# Designing a minibinder against a Bdellovibrio Mut7-C RNAse domain-containing protein

The target was a Mut7-C RNAse domain-containing protein from Bdellovibrio.

Target sequence: MNEKHTFLVDENLLGLVRWLRMMGFDAASFKALSDDELLKIAYHQKRILLTKDRLFFARMPENLGYLVQSEEPEDQLVEVLKHYRIMPDENALSRCFKCNTPIEEIDRDKVKDKVDAKTFSIYQSFFWCPHCQKVYWEGSHFSKMQNKVEEVRKACKFDE

Starting binder sequence: QGPKKVYKFEYKNYDITIKIYEMVDNPDMVLVLIELKDKETGEIELLVFIMTKEELKKLLEAL

All structures and outcomes here are computed predictions, and none has been tested at the bench.

## The loop after strand 2 and the face of the sheet

With p.Val24Ala and p.Glu55Ala, predicted binding came out about equal to the starting design, which remained the running best. Binder Val24 had lain against target Glu11, Leu14, Ser29, Phe30 and Lys31. Alanine lost Glu11 and Lys31 but kept the backbone hydrogen bond to Ser29, while Ala55 gave up a glancing contact with target His131. A new salt bridge from binder Asp25 to target Arg21 may have offset the lost packing.

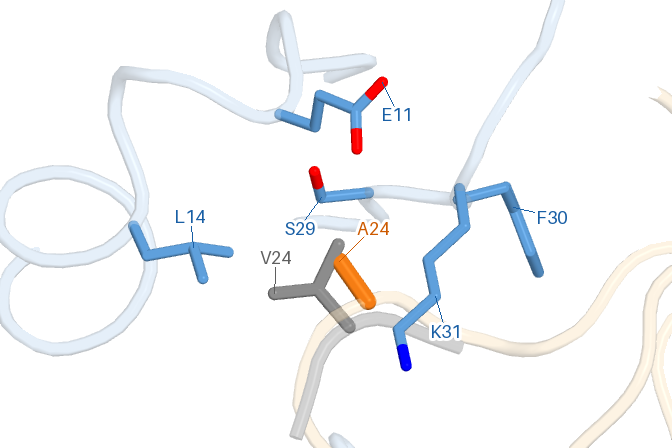
Position 24 in p.Val24Ala beside target Glu11, Leu14, Ser29, Phe30 and Lys31, with the old side chain gray, the new one orange and the target blue. Dashes in these pictures mark polar contacts in a single prediction; the text counts only contacts that most of the models share.

Modelled binding after p.Met23Tyr, p.Ile50Asp and p.Glu55Asn was far weaker, and the candidate was dropped. It had no reliable docked structure to inspect. Binder Met23 and Ile50 had both touched target Phe30, so a rigid ring at one position or a carboxylate at the other could have spoiled that nonpolar contact.

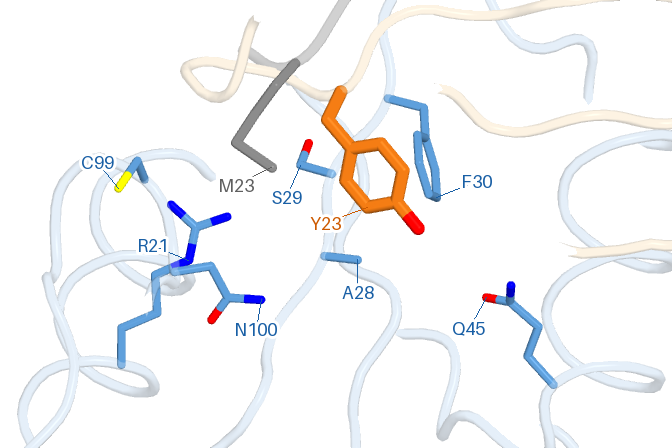
The p.Met23Tyr site with target Arg21, Ala28, Ser29, Phe30, Gln45, Cys99 and Asn100.

The modelled interface after p.Lys4Ile, p.Tyr21Phe and p.Leu31Ile was plausibly more stable, and this candidate became the running best. Binder Phe21 still covered target Ala32, Leu33 and Glu37, though without tyrosine's hydrogen bond to Glu37. Binder Ile31 kept target Phe30 and traded target Leu33 for Ile41, which the binder's own Leu33 now also reached. An unfavorable approach of binder Glu35 to target Glu37 disappeared, while position 4 stayed off the interface. Better nonpolar packing and less repulsion may both have helped, but no single substitution could be credited.

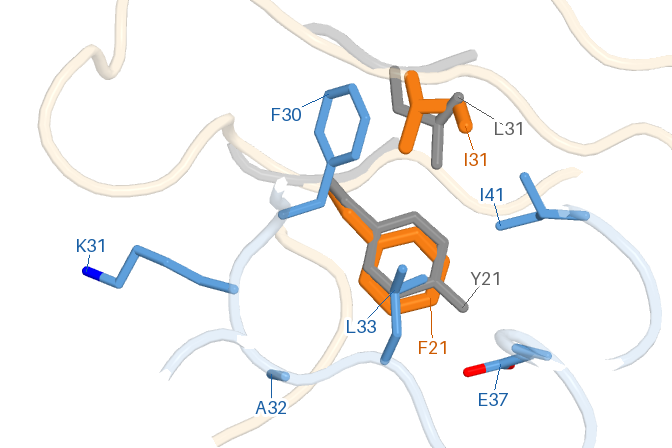
The p.Tyr21Phe and p.Leu31Ile sites with target Phe30, Lys31, Ala32, Leu33, Glu37 and Ile41.

## The loop facing target Cys99 and Ser29

Introduced into the running best, p.Asn26Ala and p.Glu45Lys produced a predicted gain in binding, and both were carried forward. The binder's loop residue 26 exchanged a hydrogen bond to target His131 for packing against Cys99, a reasonable partner for a methyl group. Binder residue 45 made no lasting contact either way, although its charge reversal could have contributed indirectly.

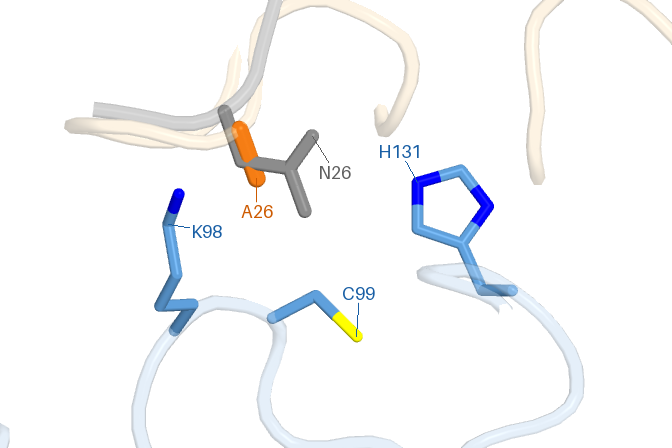
The p.Asn26Ala site with target Lys98, Cys99 and His131.

My read on p.Lys12Gly, p.Met23Gln and p.Ala26Asn was a probable loss in predicted affinity, so the running best stood. Binder Gln23 kept target Phe30 but lost Cys99, which the restored Asn26 still touched. Binder Asp28 took over from Met29 against target His131. Poorer nonpolar coverage may have been the cost, though Gly12, away from the interface, could also have loosened the binder.

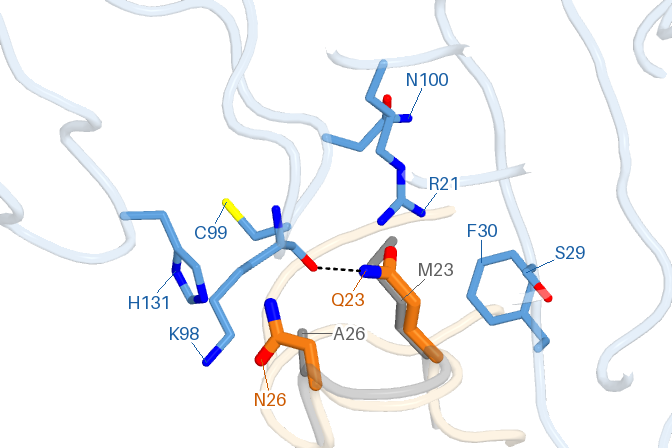
The p.Met23Gln and p.Ala26Asn sites with target Arg21, Ser29, Phe30, Lys98, Cys99, Asn100 and His131.

With p.Val24Ala and p.Ile31Leu, computed binding came out far weaker than for the running best, and neither was kept. Binder Ala24 held only target Ser29 and Phe30, binder Leu31 swung from target Ile41 back to Leu33, and the binder's Leu33 left target Glu37. New salt bridges, from binder Glu22 to target Lys31 and binder Asp25 to target Arg21, apparently could not make up for the lost packing.

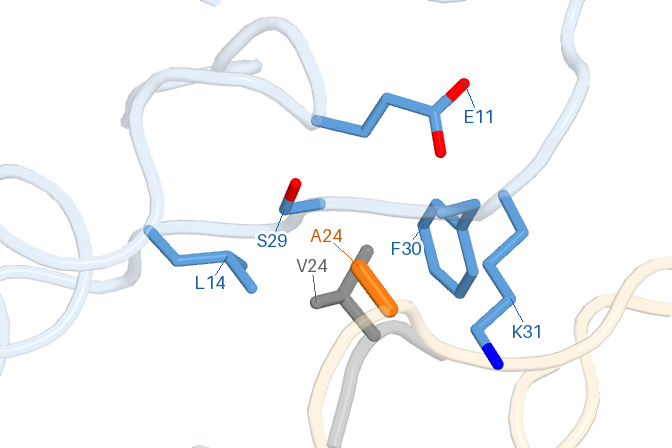
The p.Val24Ala site with target Glu11, Leu14, Ser29, Phe30 and Lys31.

Predicted binding after p.Val24Ala and p.Ile50Val was far weaker, and the running best stayed. The complex could not be modelled with confidence. Both substitutions shortened binder side chains that had rested on target Phe30, so trimming them together may have left that ring too thinly covered.

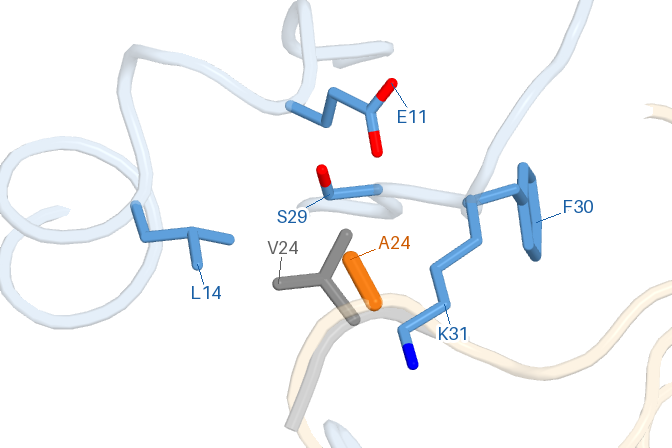
Binder p.Val24Ala amid target Glu11, Leu14, Ser29, Phe30 and Lys31.

## Strand 3 and its neighbors

The computed interface after p.Gly2Tyr and p.Met29Thr was plausibly much less stable, and the candidate was set aside. Binder Met29, on strand 3, had packed against target His131, which the shorter threonine only brushed. Binder residue 2 grazed target Ala32 before and after. Lost reach at position 29 was the visible change, but it hardly explained so large a drop.

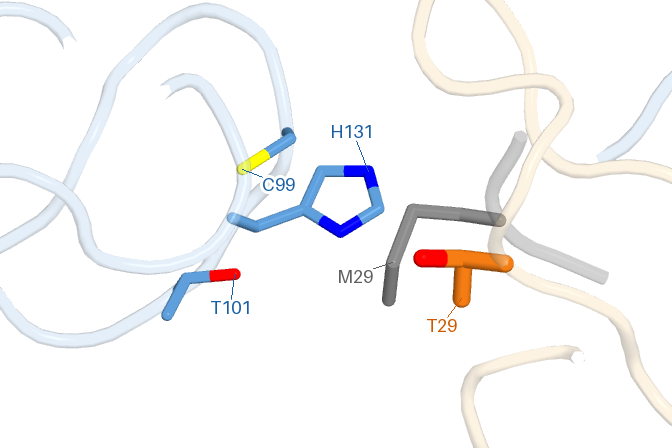
The p.Met29Thr site with target Cys99, Thr101 and His131.

Introduced into the running best, p.Met29Phe and p.Leu46Arg produced a large predicted loss in binding and were discarded. No dependable binding mode emerged. Binder Leu46 had rested on target Lys40 and His44, so arginine would have brought positive charge close to a lysine. Phenylalanine may also have fitted target His131 less easily than flexible methionine.

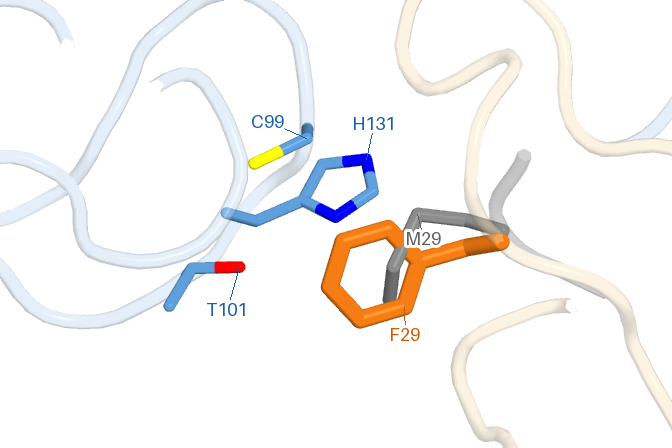
The p.Met29Phe variant superposed on the earlier design's pose, with target Cys99, Thr101 and His131.

I read p.Met23Gln, p.Val24Ala and p.Ile31Leu as probably a large loss in modelled affinity, which left the running best unchanged. Binder Gln23 kept its packing and added hydrogen bonds to the backbone of target Lys98 and Cys99. Binder Leu31 retained target Phe30 and Ile41, while Ala24 lost target Glu11 and Lys31. These modest changes did not account for the size of the loss.

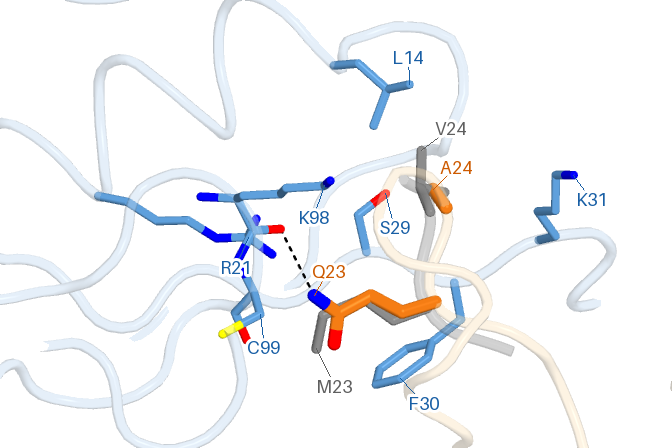
The p.Val24Ala and p.Met23Gln sites with target Leu14, Arg21, Ser29, Phe30, Lys31, Lys98 and Cys99.

With p.Glu22Gln, p.Asp28Asn and p.Ile31Thr, predicted binding came out far weaker than for the running best, and none was retained. The candidate's placement on the target was uncertain. Binder Glu22 had bonded to target Lys31 through its backbone, and Asp28 had only skimmed target His131. I suspected binder Thr31 most, since it put a hydroxyl where isoleucine had met target Phe30 and Ile41, but it was never tested alone.

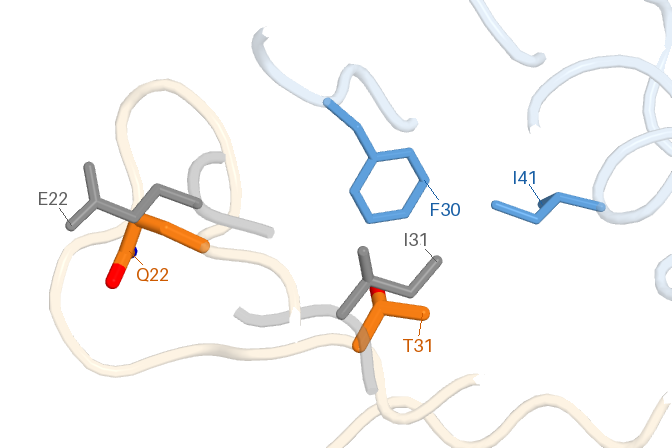
The p.Ile31Thr and p.Glu22Gln substitutions, with target Phe30 and Ile41.

## The target's His131 patch and the flanking contacts

Computed binding after p.Asp28Phe and p.Thr52Asn was stronger, making this candidate the running best. Where binder Asp28 had scarcely reached target His131, phenylalanine packed against Cys99, His131 and Cys132. A broad aromatic ring suits sulfur atoms and an imidazole, so this looked the likelier source of the gain. Binder Asn52 touched His131 as threonine had, and its share was not separated.

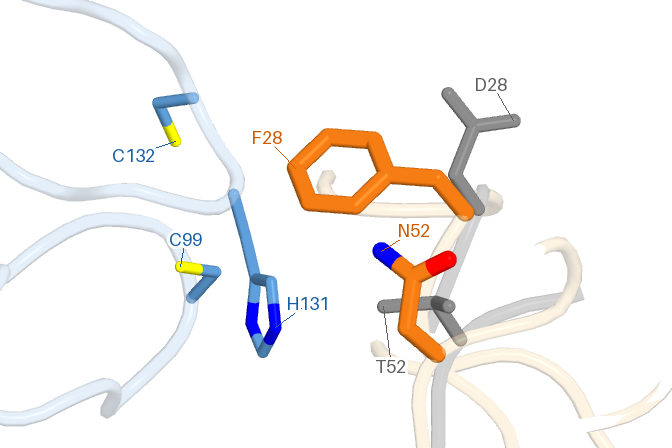
The p.Asp28Phe and p.Thr52Asn sites with target Cys99, His131 and Cys132.

On this new background, the modelled interface after p.Val24Ala and p.Ile31Leu was plausibly less stable, and the pair was not kept. Binder Ala24 again lost target Glu11 and Lys31, and binder Leu31 exchanged target Ile41 for Leu33. The penalty was milder than before, perhaps because Ala24 still reached target Leu14 or because binder Phe28 supplied additional support.

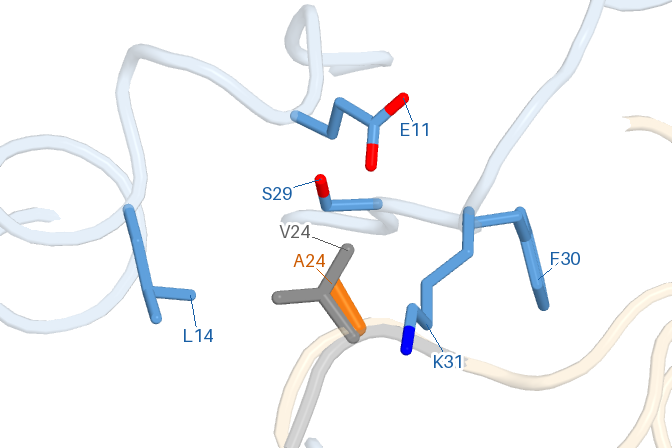
Binder p.Val24Ala beside target Glu11, Leu14, Ser29, Phe30 and Lys31.

Introduced into the running best, p.Met23Gln and p.Val24Ala produced a large loss in expected binding and went no further. Binder Gln23 kept its packing and hydrogen-bonded to the backbone of target Cys99, but Ala24 retained only target Ser29. Since alanine had once been tolerated alongside Met23, weakening adjacent nonpolar residues together may have been particularly costly.

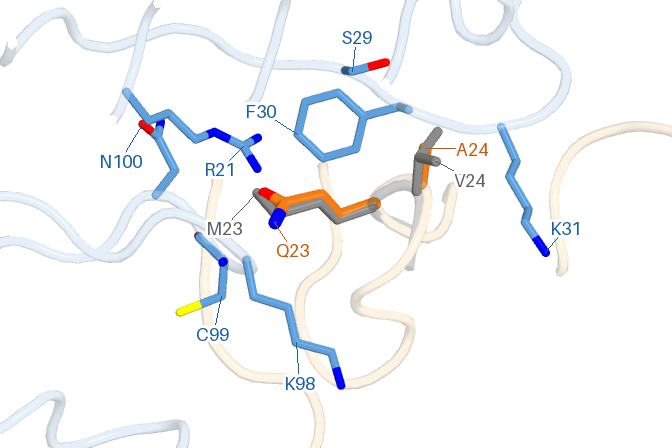
The p.Val24Ala and p.Met23Gln sites with target Arg21, Ser29, Phe30, Lys31, Lys98, Cys99 and Asn100.

My read on p.Phe28Asn and p.Asn52Thr was probably a loss in computed affinity, so the running best held. Binder Asn28 lost target Cys99 and Cys132 and only grazed His131, while Thr52 kept its His131 contact. This supported the value of the ring, although positions 28 and 52 had again changed together.

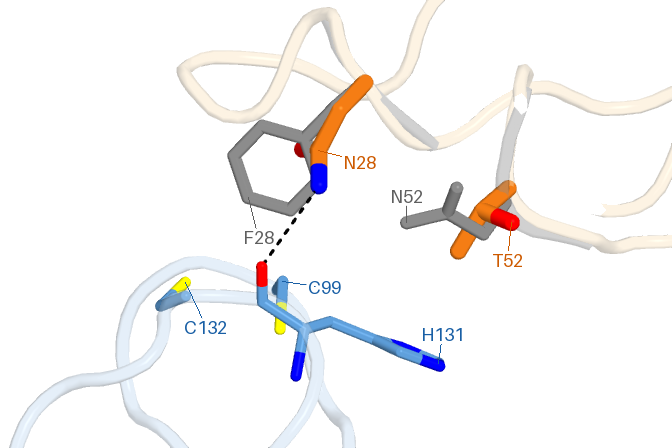
The p.Phe28Asn and p.Asn52Thr sites with target Cys99, His131 and Cys132.

With p.Glu22Asp, p.Phe28Met and p.Glu55Tyr, modelled binding came out far weaker than for the running best, and the candidate was dropped. No trustworthy complex was obtained. Methionine removed the binder's ring from the target's cysteine patch, aspartate is a poor strand former and may have disturbed the pairing with target Lys31, and tyrosine added bulk near target His131. Any of these could have contributed.

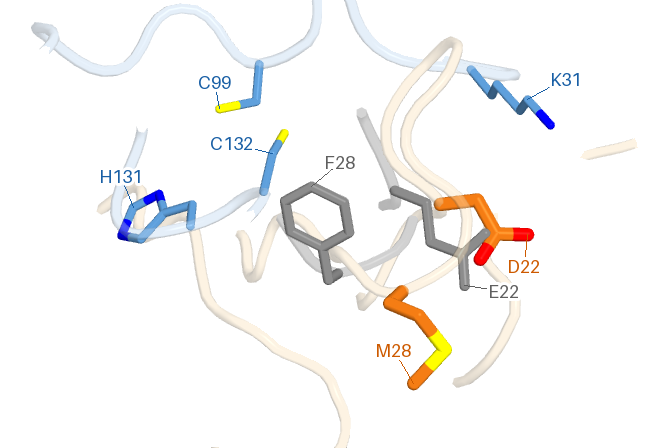
The p.Glu22Asp and p.Phe28Met sites with target Lys31, Cys99, His131 and Cys132.

Predicted binding after p.Glu35Asp, p.Leu46Pro and p.Ile50Val was weaker, and these were not adopted. Binder Asp35 kept the salt bridge to target Lys40, and Val50 still touched target Phe30. Binder Pro46 preserved the backbone hydrogen bond to target His44 but no longer packed against it. That loss, or the strain of proline within strand 4, may have been responsible.

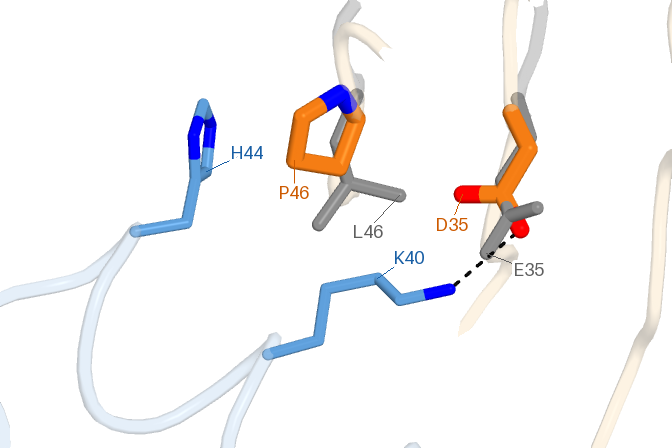
The p.Leu46Pro and p.Glu35Asp sites with target Lys40 and His44.

## The interface as a whole

The overall best carried p.Lys4Ile, p.Tyr21Phe, p.Asn26Ala, p.Asp28Phe, p.Leu31Ile, p.Glu45Lys and p.Thr52Asn. It was predicted to bind far better than the starting design, with a confidently modelled interface.

Final binder sequence: QGPIKVYKFEYKNYDITIKIFEMVDAPFMVIVLIELKDKETGEIKLLVFIMNKEELKKLLEAL

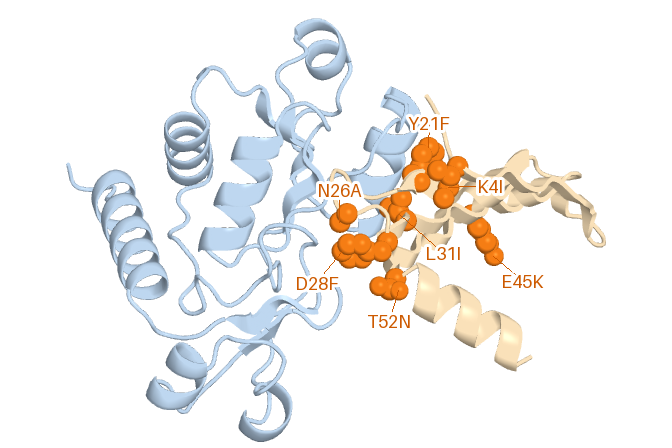
The final complex, with the target pale blue, the binder pale orange and side chains that differ from the start as orange spheres.

The predictions favored nonpolar coverage of target Phe30 by binder Met23, Val24, Ile31 and Ile50, extended by Phe21 over target Ala32 and Leu33 and by Leu46 against target Lys40 and His44. At the target's Cys99, His131 and Cys132 patch, they favored an aromatic ring at binder position 28, with small Ala26 and flexible Met29 alongside. The best design also retained backbone pairing from binder residues 22 and 24 to target Lys31 and Ser29, and salt bridges from binder Lys19, Asp25 and Glu35 to target Glu37, Arg18 and Lys40, respectively.

Because substitutions always came in groups, the cautions are inferences. The models argued against shrinking several residues around target Phe30 at once, putting polar groups at binder positions 23, 31 or 50, and placing arginine or proline at 46. Extra hydrogen bonds and salt bridges did not reliably make up for lost packing.